# Shaping an antibody against ribosomal protein bS16c

The target, small ribosomal subunit protein bS16c: MVKLRLKRCGRKQRAVYRIVAIDVRSRREGRDLQKVGFYDPIKSQTYLNVPAILDFLEKGAQPTETVYDILKRAEVFKEFRLNQTKFN

The starting antibody Fv: VH: EVKLLESGGGLVKPGGSLKLSCTASGINFQYFGWSWVRQIPEKRLEWVASIDFDSDAYYPDSVAGRFTISRDNVRNILYLQMSSLRSEDTALYYCARIPLYKYWGQGTLVTVSS VL: DIVMTQAAFSNPVTLGTSASISCRSTKSLVNSNGITLLYWYLQKPGQSPQLLIYQGSNRYSGVPNRFSSSGSGTDFTLRISRVEAEDVGVYYCAQLDYSSATFGGGTKLEIK

Folding the sequences together gives this model.
């Protein structure tokens, strides 16, 4: 099963998040397939690879609730800015 | 492999009703919008309904009030309930995936005739 | 309302040469985000439409680079270089959004 989930990274007081497609059934600790985005809550900035995200979703990837909320707020399911990478 | 299969077409008299179905497989149905588009053979394509991932529905004036689009995210089925059918509603009805309209079914034929 | 206009037939072309298909809209297709909501589809005989170009000039995955689209906010051209027999069919331009869609009348590509 492939999931779209956040992976926390960055420094202790400056946590940021990568949005990754990950095969959670992999024996290698849920092998990362691809980074598809980045979320910085302190700067209120979201970066998304929308074509890659849509491709994973249509092939059965399951977003976590938090990733799904990010995608909804960015309106990635609509016909605008499919090649846009920065979302405010 | 993404597959869309329309069904429920047929012959119906003017003023009648018909419900079309589109079954989606190989795709994560609930995260996308869906649309119905119709085509009279060798004529233009005409959009007739869309439903987004939050189930908000949109219609052109030509079918507003007569057609209702809906979705079943558990069974991965898109529906078009048609009522008050007219001869000009005769067409091949496709379902398609939003955004991009990149996946289409093969269509189901609706004939409205006395 | 937006009207999309295409000629019903292209000028016939010889295999291996170039073809151009025009599309005109009554209103600009550039939305408030600067995205051109213009799409091109090919419908081969007996098949459903297939996507060629999205959002102005972006080629869809797997579409050969001999297909290209150019234009301004109301006038658009699909160009097919080195036309092949498999390119036969009807080409539709479209304005698409999540809440509506408008298709042109289609242009049939003819081979000499």
């Amino acid at each position: 099963m492939v999931k779209l989930r956040l992976k926390r990274c960055g420094r202790k007081q400056r946590a940021v998040y990568r949005i990754v497609a990950i095969d959670v059934r992999s024996r290698r600790e849920g092998r990362d397939l691809q980074k598809v985005g980045f979320y910085d809550p302190i700067k209120s900035q979201t970066y998304l690879n929308v074509p890659a995200i849509l491709d994973f979703l249509e092939k059965g990837a399951q977003p976590t609730e938090t990733v799904y909320d990010i995608l909804k707020r960015a309106e990635v399911f609509k016909e605008f800015r499919l090649n846009q990478t920065k979302f405010n | 492999e993404v597959k869309l299969l329309e069904s429920g077409g047929g012959l119906v008299k003017p003023g009648g009703s018909l419900k079309l179905s589109c079954t989606a497989s190989g795709i994560n149905f609930q995260y996308f919008g869906w649309s119905w588009v119709r085509q009279i053979p060798e004529k233009r394509l005409e959009w007739v309904a869309s439903i987004d991932f939050d189930s908000d529905a949109y219609y052109p004036d030509s079918v507003a009030g007569r057609f209702t689009i809906s979705r079943d995210n558990v069974r991965n089925i898109l529906y078009l309930q048609m009522s008050s059918l007219r001869s000009e509603d005769t067409a091949l009805y496709y379902c398609a995936r939003i955004p991009l309209y990149k996946y289409w079914g093969q269509g189901t034929l609706v004939t409205v005739s006395s | 309302d937006i009207v999309m206009t295409q000629a019903a037939f292209s000028n016939p072309v010889t295999l291996g040469t170039s073809a151009s298909i025009s599309c005109r809209s009554t209103k600009s297709l550039v939305n408030s985000n600067g995205i051109t909501l213009l799409y091109w589809y090919l419908q081969k005989p007996g098949q459903s439409p297939q996507l060629l170009i999205y959002q102005g000039s972006n080629r869809y995955s797997g579409v050969p680079n001999r297909f290209s689209s150019s234009g301004s906010g109301t006038d658009f051209t699909l160009r097919i270089s080195r036309v092949e027999a498999e390119d036969v069919g009807v080409y539709y331009c479209a304005q698409l959004d999540y809440s509506s869609a408008t298709f042109g009348g289609g242009t049939k590509l003819e081979i000499k």

The site covers target residues L54 to P63, helical residues Y68 and K72, and the stretch from E75 to N83. Numbering runs sequentially along each chain, without an antibody numbering scheme. Every structure and outcome here is a computed prediction, and none has been checked by experiment.

Each mutant is made from the best design so far, called the reference, and compared with it.

## The heavy-chain loops

Should we expect heavy-chain F32G with light-chain G34D to be a downgrade from the starting design? Yes, a large one, and both changes are dropped. F32, in CDR-H1, rests against target L57 and E58, while G34, in CDR-L1, has no lasting contact. The mutant cannot be placed on the target with confidence. Removing the ring probably leaves a gap, though replacing a flexible glycine could also disturb the light-chain loop.

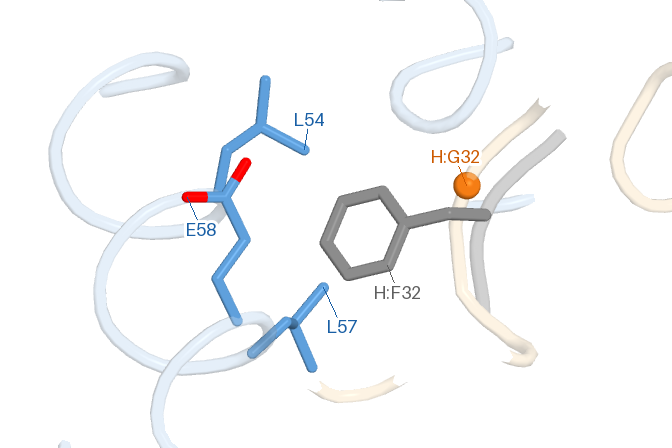
Heavy-chain F32G near target L54, L57 and E58, with the old side chain in gray, the new one in orange and target residues in blue. Dashes in these pictures mark polar contacts in a single prediction; the text goes by what most predictions agree on, which may be fewer bonds.

In predicted binding, is heavy-chain D54E with D56K an improvement or a regression? An improvement, and this mutant becomes the reference. Both positions lie in CDR-H2. Position 54 forms a salt bridge with target K72 before and after, while position 56 has no steady contact either way. The longer glutamate may reach the lysine more comfortably, but the contacts do not reveal which change helps.

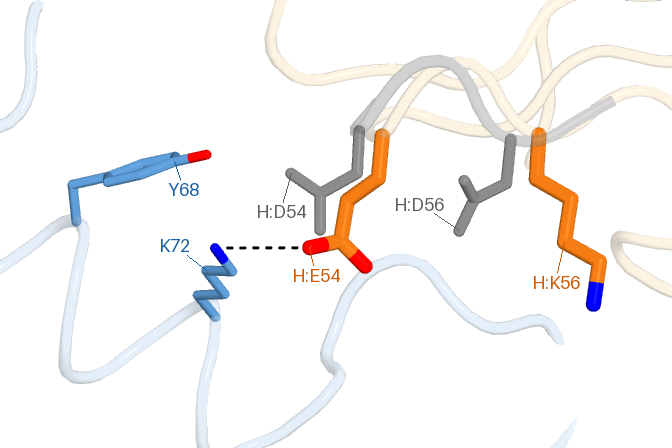
Heavy-chain D54E and D56K, with target Y68 and K72.

Is the mutant with heavy-chain E54K and P99F a weaker or stronger partner? Much weaker, the prediction says, and no reliable binding position emerges. E54K puts a positive charge where an acid pairs with target K72. P99F introduces a large ring in CDR-H3, where proline fits against target E79 and L82. Repulsion, crowding or both could be responsible.

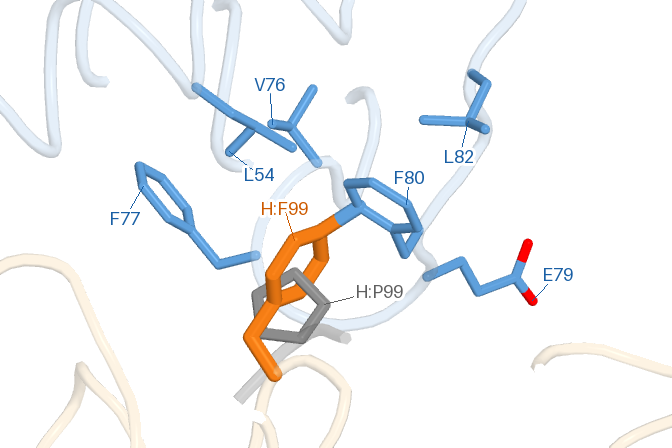
Heavy-chain P99F among target L54, V76, F77, E79, F80 and L82.

Do heavy-chain I98M and L100T, both in CDR-H3, reduce the modelled affinity? Yes, they reduce it. L100 lies against target L82 and makes a backbone hydrogen bond with target E79, whereas threonine only grazes E79. Position 98 stays marginal. Heavy-chain R97 gains a salt bridge to E79, but light-chain Y39 and Q55 lose hydrogen bonds to target E79 and N83. The shorter, polar threonine may cover L82 poorly, though methionine could share the blame.

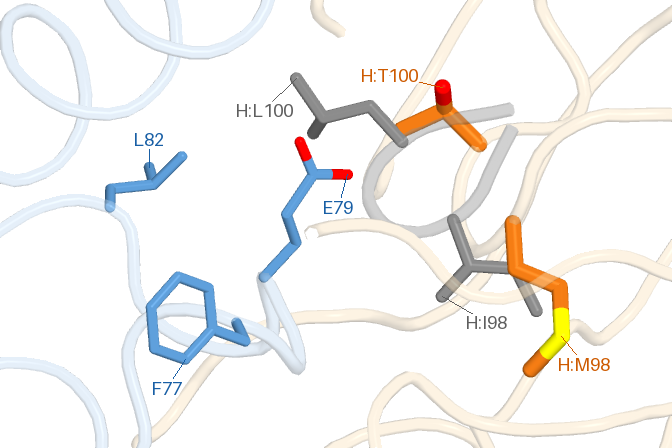
Heavy-chain L100T and I98M beside target F77, E79 and L82.

## CDR-H1 and the surrounding surface

Should heavy-chain Y31I with light-chain N58Y be considered a downgrade? Yes, a severe one in the model. Y31, in CDR-H1, nestles among target L57, P63, Y68 and F77, a largely nonpolar patch suited to a broad ring. In the mutant the antibody shifts: I31 meets target R81, and heavy-chain N28 loses its hydrogen bonds to the target backbone. Light-chain position 58, in CDR-L2, moves from brushing target N83 to lying against target Y47. These new contacts apparently cannot replace the old arrangement.

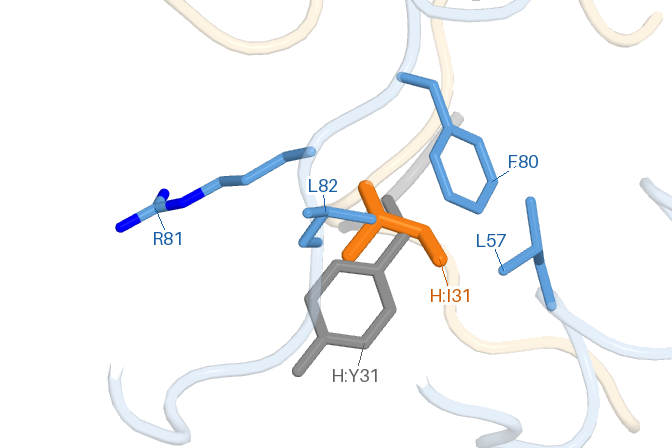
Heavy-chain Y31I with target L57, F80, R81 and L82, the old binder laid onto the new pose.

Does heavy-chain N28L with P99I come out as an improvement or a regression? A regression in computed binding. N28, in CDR-H1, hydrogen-bonds to target Q62 and the backbone of target L57 and A61. Leucine has no amide for that job and merely leans on Q62. Meanwhile, position 99 trades target E79 and L82 for F77 and F80, and heavy-chain L100 loses its hold on E79 and L82. Either loop could account for the decline.

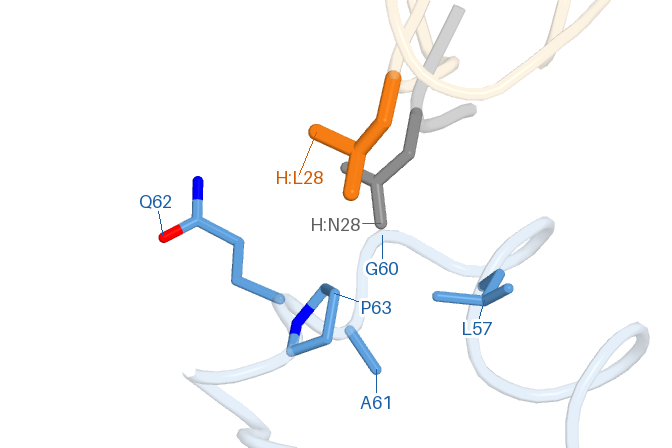
Heavy-chain N28L near target L57, G60, A61, Q62 and P63.

Does heavy-chain E54Y make a weaker or stronger partner? Weaker, by prediction. The salt bridge to target K72 disappears, and the tyrosine scarcely reaches target K72 and E75. Heavy-chain P99 also loses contact with target L82. Because this change comes alone, it gives direct support to the idea that an acid suits this position better than a neutral ring.

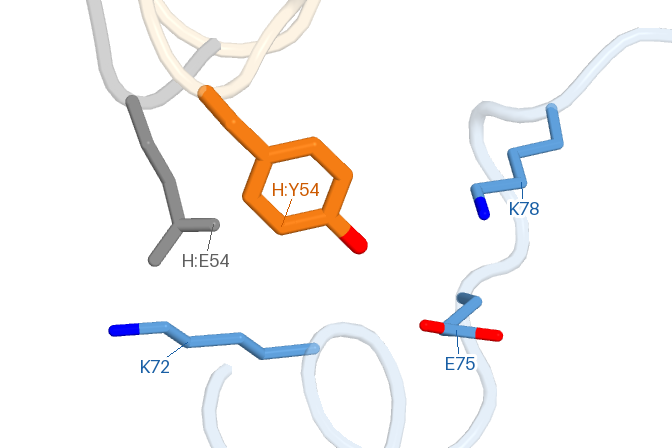
Heavy-chain E54Y with target K72, E75 and K78.

Do heavy-chain F32S and light-chain Y54D lower the expected affinity? Yes, sharply, and the complex has no dependable geometry. Serine removes the ring that covers target L57 and E58. Aspartate adds a charge at a framework position that just reaches target N83. F32 has now been shrunk twice with similar results, which suggests its bulk matters, although another change accompanies it each time.

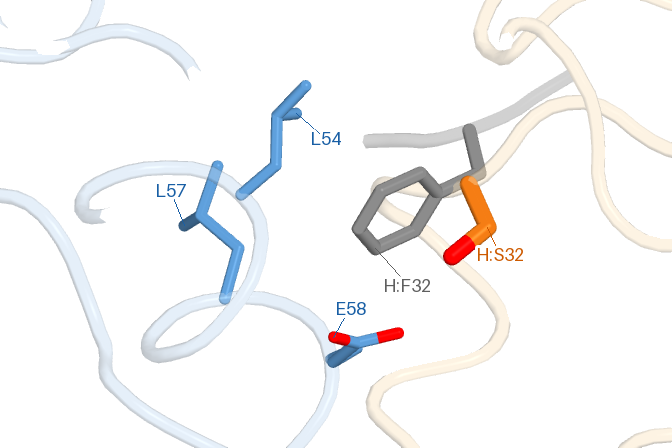
Heavy-chain F32S beside target L54, L57 and E58.

## The two flanks of the site

Should we count light-chain N33Y with D97T as a downgrade? No, it is a predicted upgrade and becomes the reference. N33, in CDR-L1, only skims target F80 and R81. Tyrosine lies against target E79 and R81 and hydrogen-bonds to target E75. In CDR-L3, D97T gives up a faint contact with E79, perhaps easing repulsion between acids. The heavy chain adjusts too: I98 and P99 settle against F80, with P99 leaving E79 and L82. The tyrosine's reach is a plausible explanation, but the two changes are not separated here.

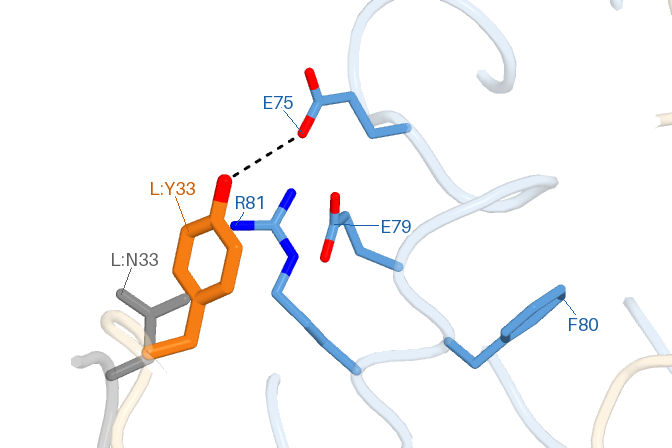
Light-chain N33Y with target E75, E79, F80 and R81.

Is light-chain Y54F an improvement or a regression in modelled binding? A regression. This framework tyrosine now rests on target L82, and phenylalanine does the same, while heavy-chain I98 loses its contact with target F80. The hydroxyl has no evident target partner, so the contacts do not fully explain its apparent value.

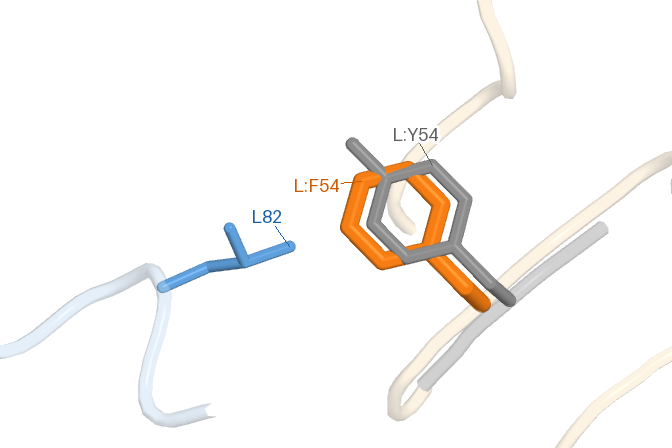
Light-chain Y54F against target L82.

Is the mutant carrying heavy-chain N28I and E54W a weaker or stronger partner? Far weaker, it appears from the model, which finds no convincing way to seat it. Isoleucine cannot reproduce the side-chain hydrogen bonding of N28 at the backbone of target L57 and A61, and tryptophan cannot form the salt bridge to target K72. Both swaps trade polar pairing for hydrophobic bulk, and their separate costs are unknown.

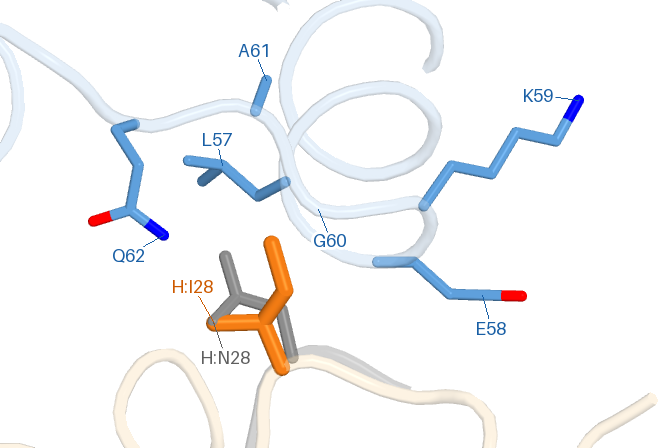
Heavy-chain N28I with target L57, E58, K59, G60, A61 and Q62, the mutant laid onto the earlier design's pose.

Does light-chain Y33S reduce the computed affinity? Yes, greatly. Serine keeps a hydroxyl but makes no sustained contact, giving up the hydrogen bond to target E75 and the packing against target E79 and R81. Neighbouring light-chain I35 also loses R81. This single change supports a real role for the tyrosine, whose length and flat surface seem to span a gap that serine and asparagine leave open.

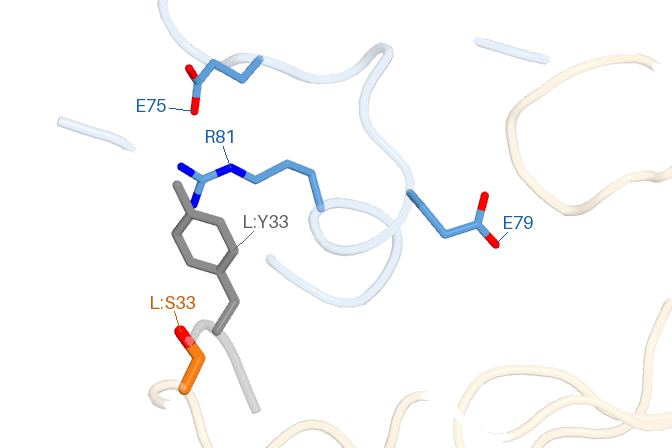
Light-chain Y33S near target E75, E79 and R81.

## CDR-H3 and its neighbours

Should heavy-chain Y103F be regarded as a downgrade? Yes, the prediction is a downgrade. Y103, in CDR-H3, both touches target E58 and hydrogen-bonds to it. Phenylalanine keeps the packing and loses the bond. Since only the hydroxyl is removed, the likely lesson is that this glutamate benefits from a hydrogen-bond donor as well as a covering ring.

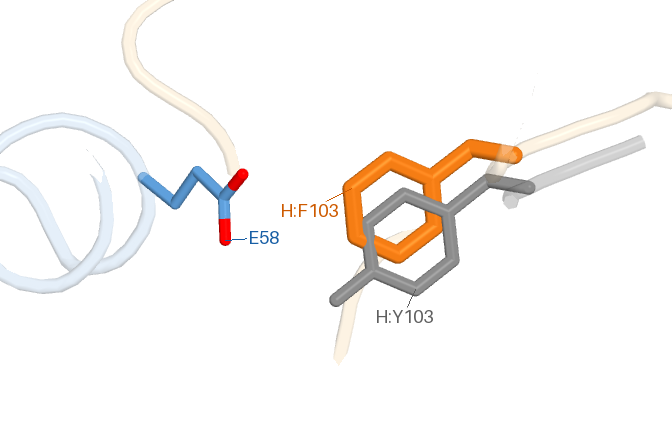
Heavy-chain Y103F beside target E58.

For predicted binding, is heavy-chain L100Y with light-chain I35H an improvement or a regression? A large regression. Position 100 goes from grazing target L82 to packing against target L54, with a backbone hydrogen bond to target E79. In CDR-L1, histidine keeps the isoleucine's contact with target R81 and adds L82 and a hydrogen bond to the target F80 backbone. However, heavy-chain I98 and P99 lose F80, and light-chain Y33 loses E79. The new side chains may gain their contacts by displacing their neighbours.

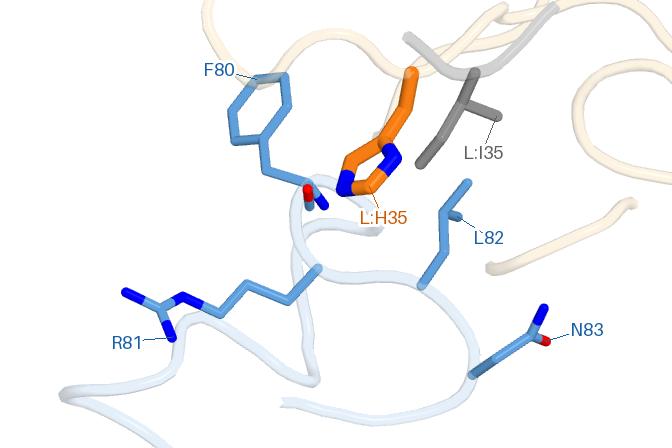
Light-chain I35H with target F80, R81, L82 and N83.

Do heavy-chain E54I and light-chain Y98Q give a weaker or stronger partner? A much weaker one is predicted, with no trustworthy placement on the target. Isoleucine removes the charge facing target K72, and glutamine removes the CDR-L3 ring lying against target K78. A lysine offers both a charged tip and a nonpolar stem, so this mutant may forfeit both ways of holding one.

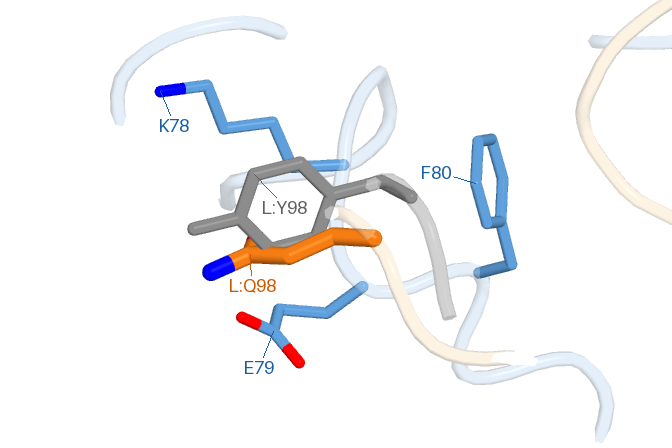
Light-chain Y98Q with target K78, E79 and F80, the mutant laid onto the earlier design's pose.

Do heavy-chain F53W and Y103I cut the modelled affinity? Yes, substantially. F53, in CDR-H2, fits against target Y68, F77 and K78, and tryptophan keeps F77 and K78 but loses Y68. I103 touches target E58 without hydrogen-bonding to it. The antibody shifts, and heavy-chain Y31 and I98 lose target F77 and F80, respectively. The missing hydroxyl probably contributes, as with Y103F, and the larger ring may fit poorly too.

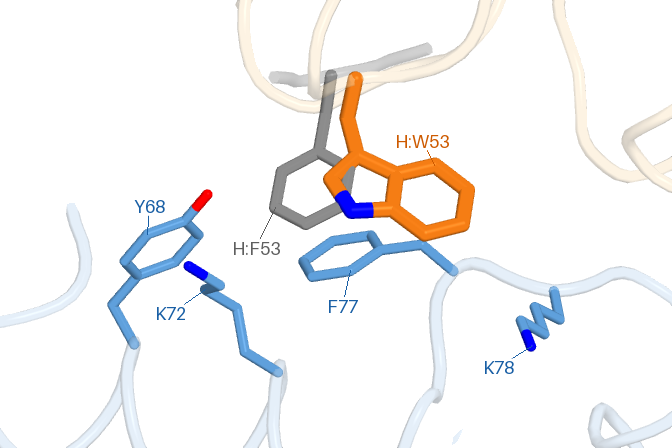
Heavy-chain F53W among target Y68, K72, F77 and K78.

Should heavy-chain P99S be considered a downgrade? No, the model makes it an upgrade, and it becomes the reference. Proline rests against target F80, whereas serine hydrogen-bonds to the backbone of target K78. Heavy-chain R97 gains a salt bridge to target E79 and packs against target E58, although some packing elsewhere is lost, including heavy-chain I98 on F80. A small polar residue may let CDR-H3 settle in a way that proline, or the bulkier phenylalanine and isoleucine, cannot.

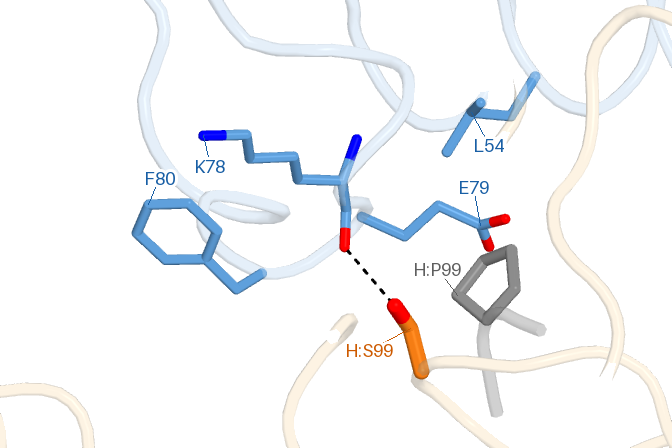
Heavy-chain P99S with target L54, K78, E79 and F80.

## What the target asks of a binder

The best design carries heavy-chain D54E, D56K and P99S with light-chain N33Y and D97T. It is predicted to bind far better than the start, with a confidently modelled interface.

Its sequence: VH: EVKLLESGGGLVKPGGSLKLSCTASGINFQYFGWSWVRQIPEKRLEWVASIDFESKAYYPDSVAGRFTISRDNVRNILYLQMSSLRSEDTALYYCARISLYKYWGQGTLVTVSS VL: DIVMTQAAFSNPVTLGTSASISCRSTKSLVNSYGITLLYWYLQKPGQSPQLLIYQGSNRYSGVPNRFSSSGSGTDFTLRISRVEAEDVGVYYCAQLTYSSATFGGGTKLEIK

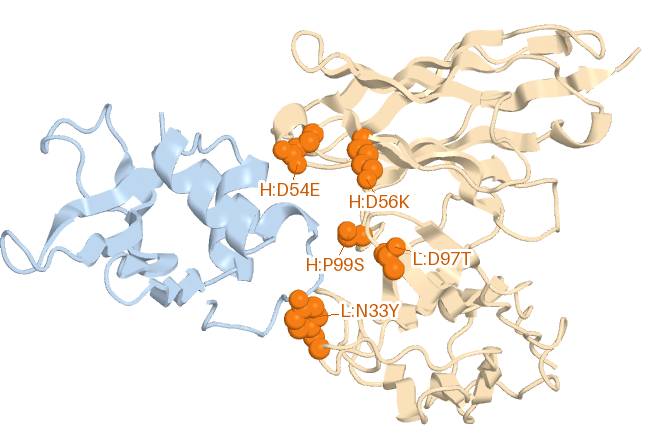
The final complex, with the target in pale blue, the binder in pale orange and side chains that differ from the start as orange spheres.

On the heavy chain, the predictions favor an acid at 54 facing target K72, and R97, K102 and the Y103 hydroxyl around target E58. They favor a small polar serine at 99, able to bond to the target K78 backbone. Keeping N28 for backbone hydrogen bonds, aromatic Y31, F32 and F53 over the surface spanning target L57, Y68 and F77, and L100 beside target L82 also looks preferable, though those positions are only changed in pairs.

On the light chain, they favor tyrosine at 33, which ends up beside I35 against target F80 and R81, and tyrosine at 54 against target L82. Y98 is retained against target K78.

They disfavor shrinking these rings, stripping the hydroxyl from heavy-chain Y103 or light-chain Y54, replacing heavy-chain N28 or E54 with hydrophobic residues, and adding bulk at heavy-chain 99 or 100. On this surface, a new contact seems to pay only when the surrounding loops can accommodate it.